# A Nanobody Against a Bacillota Transcriptional Regulator

An arginine sat on one helix of the target, offering both a positive charge and a long carbon stem. Around it lay leucines and several other charged residues. The target was a transcriptional regulatory protein from Bacillota, and the binder was a nanobody.

The target sequence: MIWMPEEIELVLVEDDPMVMAVNAEFVTRVGGFKITGRATSGREAVELVKSLRPRLTVLDIYLPDLDGLQVLKRIRLEDLPTDVIMITAAHDADTIQELRRLGVVDYIIKPFKFQRIARALAQYREYTEKMASRCTLDQGDLDSLWCRKSGDECRPEENVLPKGLRQVTLRQILAFLAQEKREVSAEEVAEGIGLARVTARRYLEYLEKNGKVWLESRYGTIGRPLNKYRLTERNRG

The starting nanobody: QLQLVESGGGLVQAGGSMRLSCAASRNIDFLYQGWHRQAPGKQRELVAKILDDLTIYADSVKGRFTISRDNTKNTVYLQMNSLKVEDTAVYYCAAAKTNGYKKYWGQGTQVTVSS

Modelled complex:
Amino acid sequence: MIWMPEEIELVLVEDDPMVMAVNAEFVTRVGGFKITGRATSGREAVELVKSLRPRLTVLDIYLPDLDGLQVLKRIRLEDLPTDVIMITAAHDADTIQELRRLGVVDYIIKPFKFQRIARALAQYREYTEKMASRCTLDQGDLDSLWCRKSGDECRPEENVLPKGLRQVTLRQILAFLAQEKREVSAEEVAEGIGLARVTARRYLEYLEKNGKVWLESRYGTIGRPLNKYRLTERNRG
Amino acid sequence: QLQLVESGGGLVQAGGSMRLSCAASRNIDFLYQGWHRQAPGKQRELVAKILDDLTIYADSVKGRFTISRDNTKNTVYLQMNSLKVEDTAVYYCAAAKTNGYKKYWGQGTQVTVSS
């Protein structure tokens, strides 16, 4: 039995020793991460990722020997299973699209304040905690933490559901919302999958509280507001 | 539905050459494409991968095999030279749109190297 979750092992890649020291202090201040290596060049970065197998690599795009984009491409080509947050001075759309294609989990434009990297690290930590609690290998579930579906993938799973909620019913509601591709009311969900209206509302409130759906348009000056729900897909993309 | 289709396999004498091709049923900008193989009784293993202008090869095929791709035809190739009996396997084309998630696999093509 583990009293606390293990710290997330992280490698920092930065060629400027002052920036390295600042970034290391920022990581330490966020908490929940352990810096297991520091690389000052692209070649060193690839070797450390191979040997240390960190869960996360924070990578500057401008390095003296290999640019960070080439480091990232090498990591992906060699199937090294580290997640990457990129730190970059580059602002052009082509570079950003390349980083997305190479699967970075975040990119931070220099110069940046502590709050920006703290947000990126906190979001990463939350993501990894949710992944660990689900235990299933479902690519659609990975995408649909932000509501995306694909063929033969498993659905997201909650560690703890409130009493009265069932995982299979939750999955049915998510599938219905994805199929409708529009905002729907709790009544429409209930009718669509065969639930009592109060039951459908309970599931939708749970999903909204957990960020899986969002509630749209609560305005109604006459009578009661009509609550509409939709998947929170692509809110960040 | 996206499909990868291999072609070019068959029977070849040891020391010979063979070229495998893999075409995608749709024009997709893959992050990487590659070739794997599975010999009888063994696990599927990487043979070669290509990402942009970068390539990697299994040690057992370095210097003998060359991976390349033709973006105008959305096709990836594996040129196999100096073939050995040990290269006998089913060869699978693989591609991924993004890292770490879903790979697409072909049905495989048999390569048999006779002595």

Every structure here was modelled, and every effect on binding came from a computed interface score rather than an experiment. Positions are numbered sequentially along each chain, not by an antibody scheme.

That arginine was R101. At the start, the binder's CDR1 loop rested against it and its neighbor L102, while CDR2 also reached across the target's K73, L77, E78 and D79. Each step made one mutation in the running best.

## The middle of CDR2

We begin with L to H at position 51. This binder leucine lay against the target's K73, L77 and L102. Predicted binding was reduced, and the starting design remained the running best.

The histidine variant could not be placed on the target with confidence. A polar ring was probably a poor substitute for a hydrocarbon side chain between two leucines and the stem of a lysine.

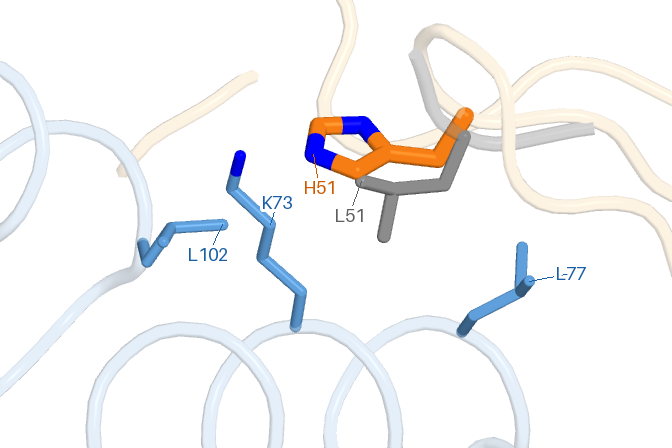
L to H at position 51, with the old side chain in gray, the new one in orange and target residues K73, L77 and L102 in blue. Throughout, dashed lines are the polar contacts of just the one model drawn; only those that persist from model to model count as bonds in the text.

## The CDR3 backbone

The next step was G to T at position 100, where the binder's glycine had no consistent contact with the target. The variant was superior by the score and became the running best, so T100 was carried forward.

The nanobody shifted, and the threonine just grazed the target's D79. So light a touch hardly explained the gain, though replacing a flexible glycine may have steadied the loop.

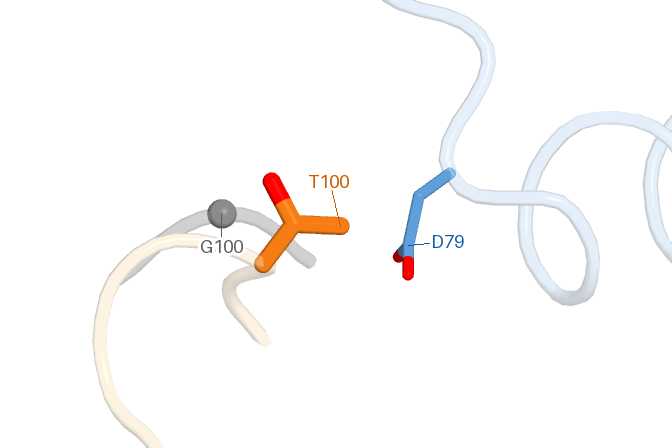
G to T at position 100, shown with the target's D79.

## CDR1 beside the arginine

Now consider L to Q at position 31. The binder's leucine sat against the target's R101 and L102. Predicted binding was greatly reduced, and the mutation was dropped.

No reliable pose emerged. Glutamine is roughly as large as leucine, which suggested that the trouble came from putting a polar amide on a greasy surface.

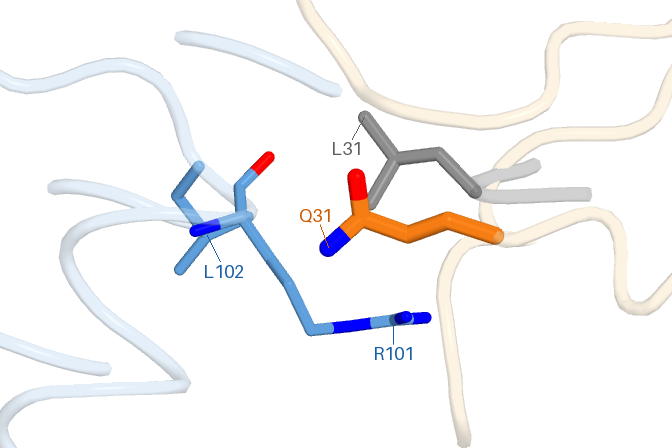
L to Q at position 31, shown with the target's R101 and L102.

Another step changed L to P at position 31, again replacing the leucine that touched the target's R101 and L102. This design was far inferior to the running best by the score.

Its placement was also uncertain. Proline is nonpolar, but it has a short reach and restricts the backbone, and either property could have spoiled the fit.

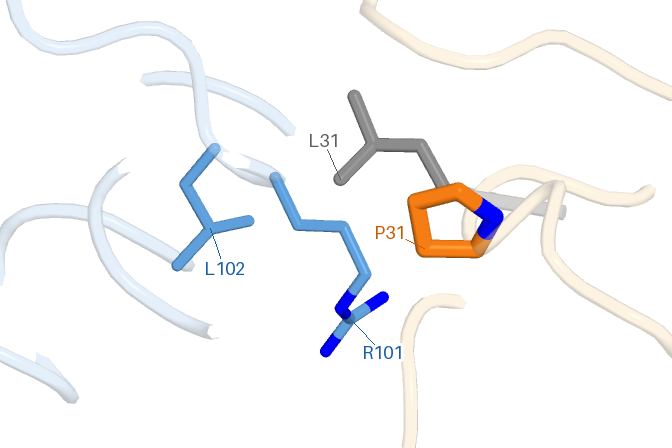
L to P at position 31, shown with the target's R101 and L102.

Then came L to D at position 31, offering an acid where leucine had met the target's R101 and L102. Predicted binding was sharply reduced, so L31 stayed.

There was no trustworthy pose in which to look for a salt bridge to the arginine. Taken together, the three replacements suggested that this spot needed a hydrophobic side chain with leucine's reach.

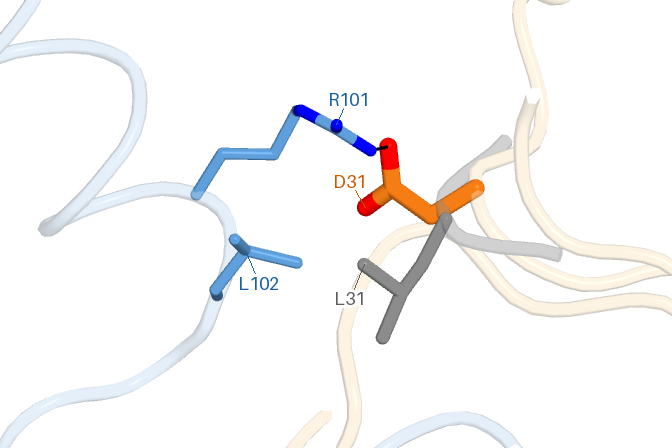
L to D at position 31, shown with the target's R101 and L102.

## Charge and packing along CDR2

Back in CDR2, the mutation was D to Y at position 52. The aspartate formed salt bridges with the target's K73 and R101, although it also lay near the target's negatively charged E98. The result was inferior by the score, and D52 was retained.

Tyrosine leaned on the target's K73 in a shifted pose. The binder's D29 gained a salt bridge and a backbone hydrogen bond to target R101, and binder L51 reached target R76, but binder Y32 lost its hydrogen bond to target D79. Apparently the new contacts did not repay the loss of that bond and the aspartate's charge pairs.

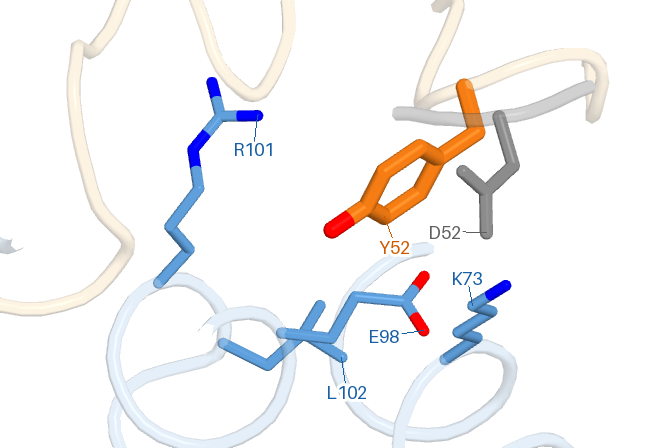
D to Y at position 52, shown with the target's K73, E98, R101 and L102.

Further along, I to P at position 56 replaced a side chain resting on the target's L77. Predicted binding was essentially unchanged, and the running best kept its isoleucine.

Proline still touched L77. As the pose adjusted, the binder's L54 also met that leucine, while binder L31 left target R101. These changes may have roughly cancelled.

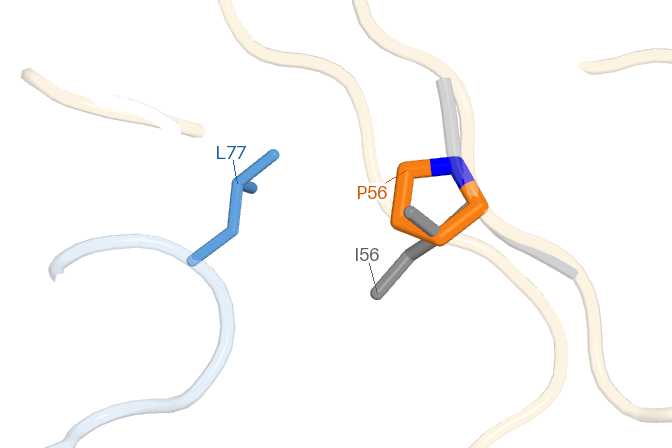
I to P at position 56, shown with the target's L77.

## The flanks of CDR3

In CDR3, a step changed K to Y at position 102. This binder lysine had no stable partner on the target. By the score, the variant was far inferior, and it was set aside.

The complex could no longer be modelled confidently. Direct contacts offered no explanation, although an effect on loop shape was possible.

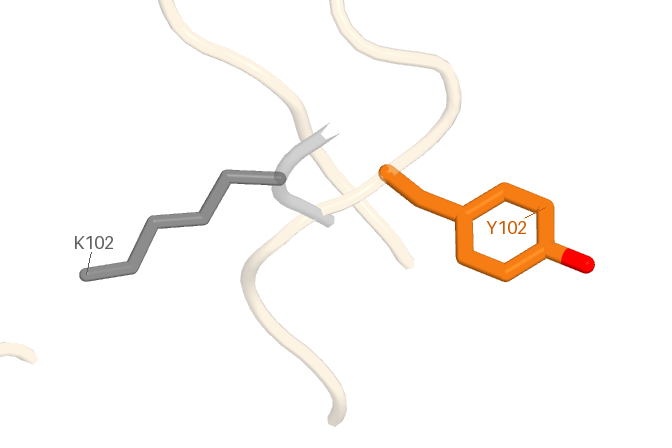
K to Y at position 102, with no target residue near enough to be drawn.

On the loop's other flank came T to P at position 98, where threonine only brushed the target's R101. Predicted binding stayed about level, and the mutation was not kept.

Proline made fuller contact with the arginine, and in the shifted pose the backbone of the binder's F30 formed a hydrogen bond to it. Added contacts alone, then, did not guarantee a better score.

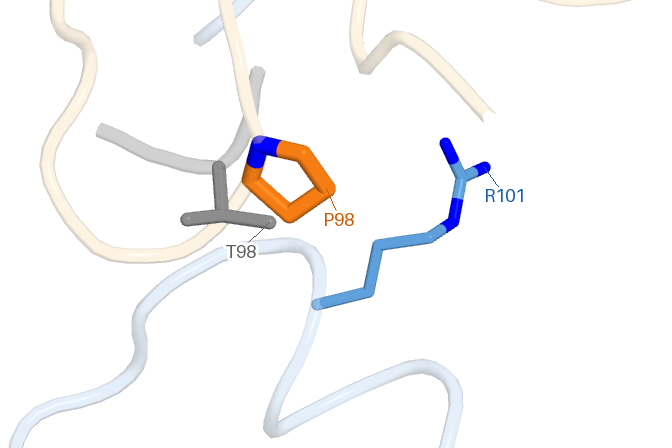
T to P at position 98, shown with the target's R101.

Next, K to G at position 102 removed the binder's lysine side chain, which had no lasting hold on the target. This reduced predicted binding, and K102 remained.

Glycine found no regular partner either, and the nanobody adopted a different pose. Since both a large ring and the smallest residue fared worse, the lysine may have contributed indirectly, through its charge or the conformation of CDR3.

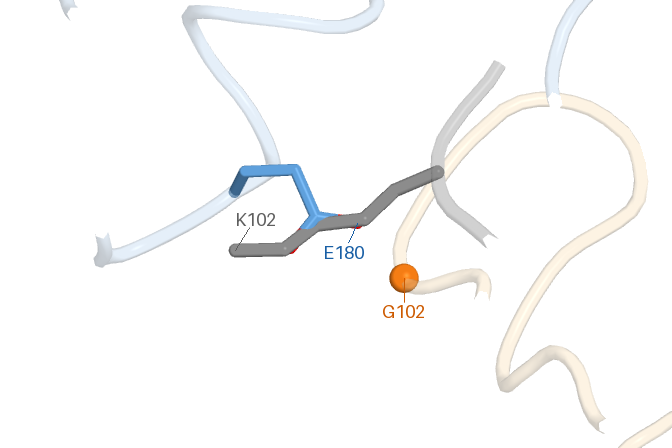
K to G at position 102, shown with the target's E180.

## The acidic position in CDR2

The following step was D to Q at position 52, putting a neutral amide in place of the acid that paired with the target's K73 and R101. Predicted binding was greatly reduced, leaving the running best as it was.

No dependable pose was found. Both uncharged replacements had now lost ground, which suggested that the negative charge mattered despite the target's nearby E98. Tyrosine may have suffered less because its ring could still rest on K73.

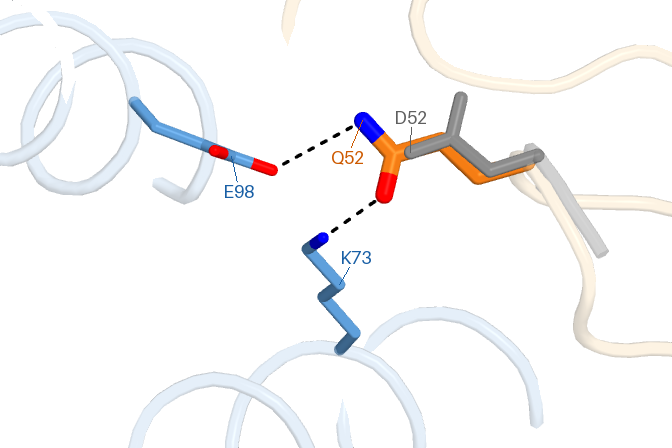
D to Q at position 52, shown with the target's K73 and E98.

## CDR3 and the target's helices

Now take Y to F at position 101, which removed a hydroxyl from a binder tyrosine with no persistent target contact. Predicted binding improved, and F101 joined T100 in the running best.

The pose shifted, and the ring settled against the target's R76, L102 and G103. The binder's L31 meanwhile traded target R101 for R76. Without a hydroxyl needing water or a hydrogen-bond partner, the ring could probably tuck in more easily.

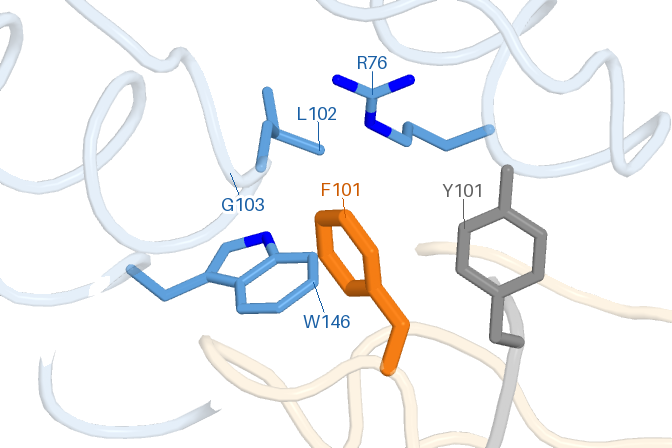
Y to F at position 101, shown with the target's R76, L102, G103 and W146.

On that background came T to Q at position 98, where threonine by now lay against the target's R101. The variant was about equal by the score and was not adopted.

Glutamine kept that contact. The binder's L31 regained target R101, binder N99 made a backbone-to-backbone hydrogen bond with it, and binder I56 touched target E78. Why these additions brought no clear gain was not evident.

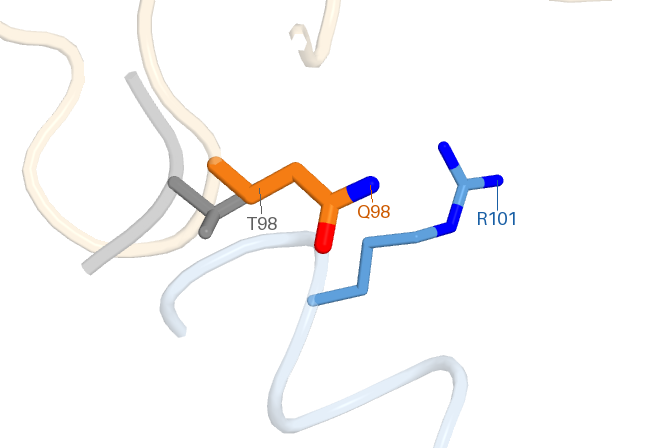
T to Q at position 98, shown with the target's R101.

Another step made the mutation T to A at position 98, trimming the threonine that rested on the target's R101. Predicted binding was improved, and this became the running best.

Alanine still touched the arginine, which gained a salt bridge from binder D29 and a backbone hydrogen bond from binder F30 while losing its bridge to binder D52. The binder's Y32 also met target R76. As proline and glutamine had changed little, alanine's small size may have let the arginine settle toward CDR1.

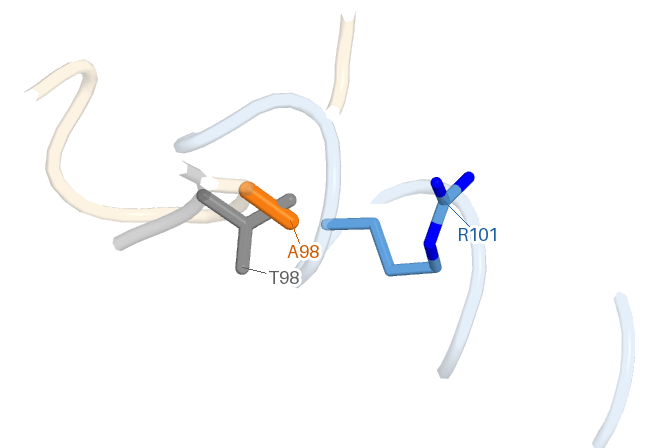
T to A at position 98, shown with the target's R101.

## The whole interface

The best design overall combined T to A at position 98, G to T at position 100 and Y to F at position 101. It was far superior to the start by the score, and its interface was predicted with confidence.

Its sequence: QLQLVESGGGLVQAGGSMRLSCAASRNIDFLYQGWHRQAPGKQRELVAKILDDLTIYADSVKGRFTISRDNTKNTVYLQMNSLKVEDTAVYYCAAAKANTFKKYWGQGTQVTVSS

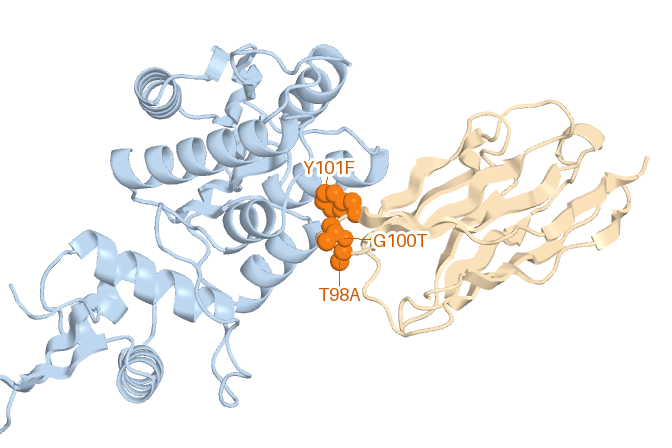
The final complex, with the target in pale blue, the binder in pale orange and the side chains that differ from the start as orange spheres.

So what did this target want? The predictions favored a hydrophobic center, with binder L31, L51 and F101 covering the target's L77, L102 and neighboring side-chain stems. Around it stood complementary charges: binder D52 paired with target K73, binder D29 with target R101, and binder K49 and K103 with target D79, although of these only D52 was varied. In CDR3, they favored a small alanine at 98, threonine over glycine at 100 and lysine at 102, while position 56 in CDR2 tolerated proline.

They disfavored polar residues or proline at binder position 31, histidine at 51, loss of the acid at 52, and tyrosine or glycine at 102, even though that position had no steady contact to lose.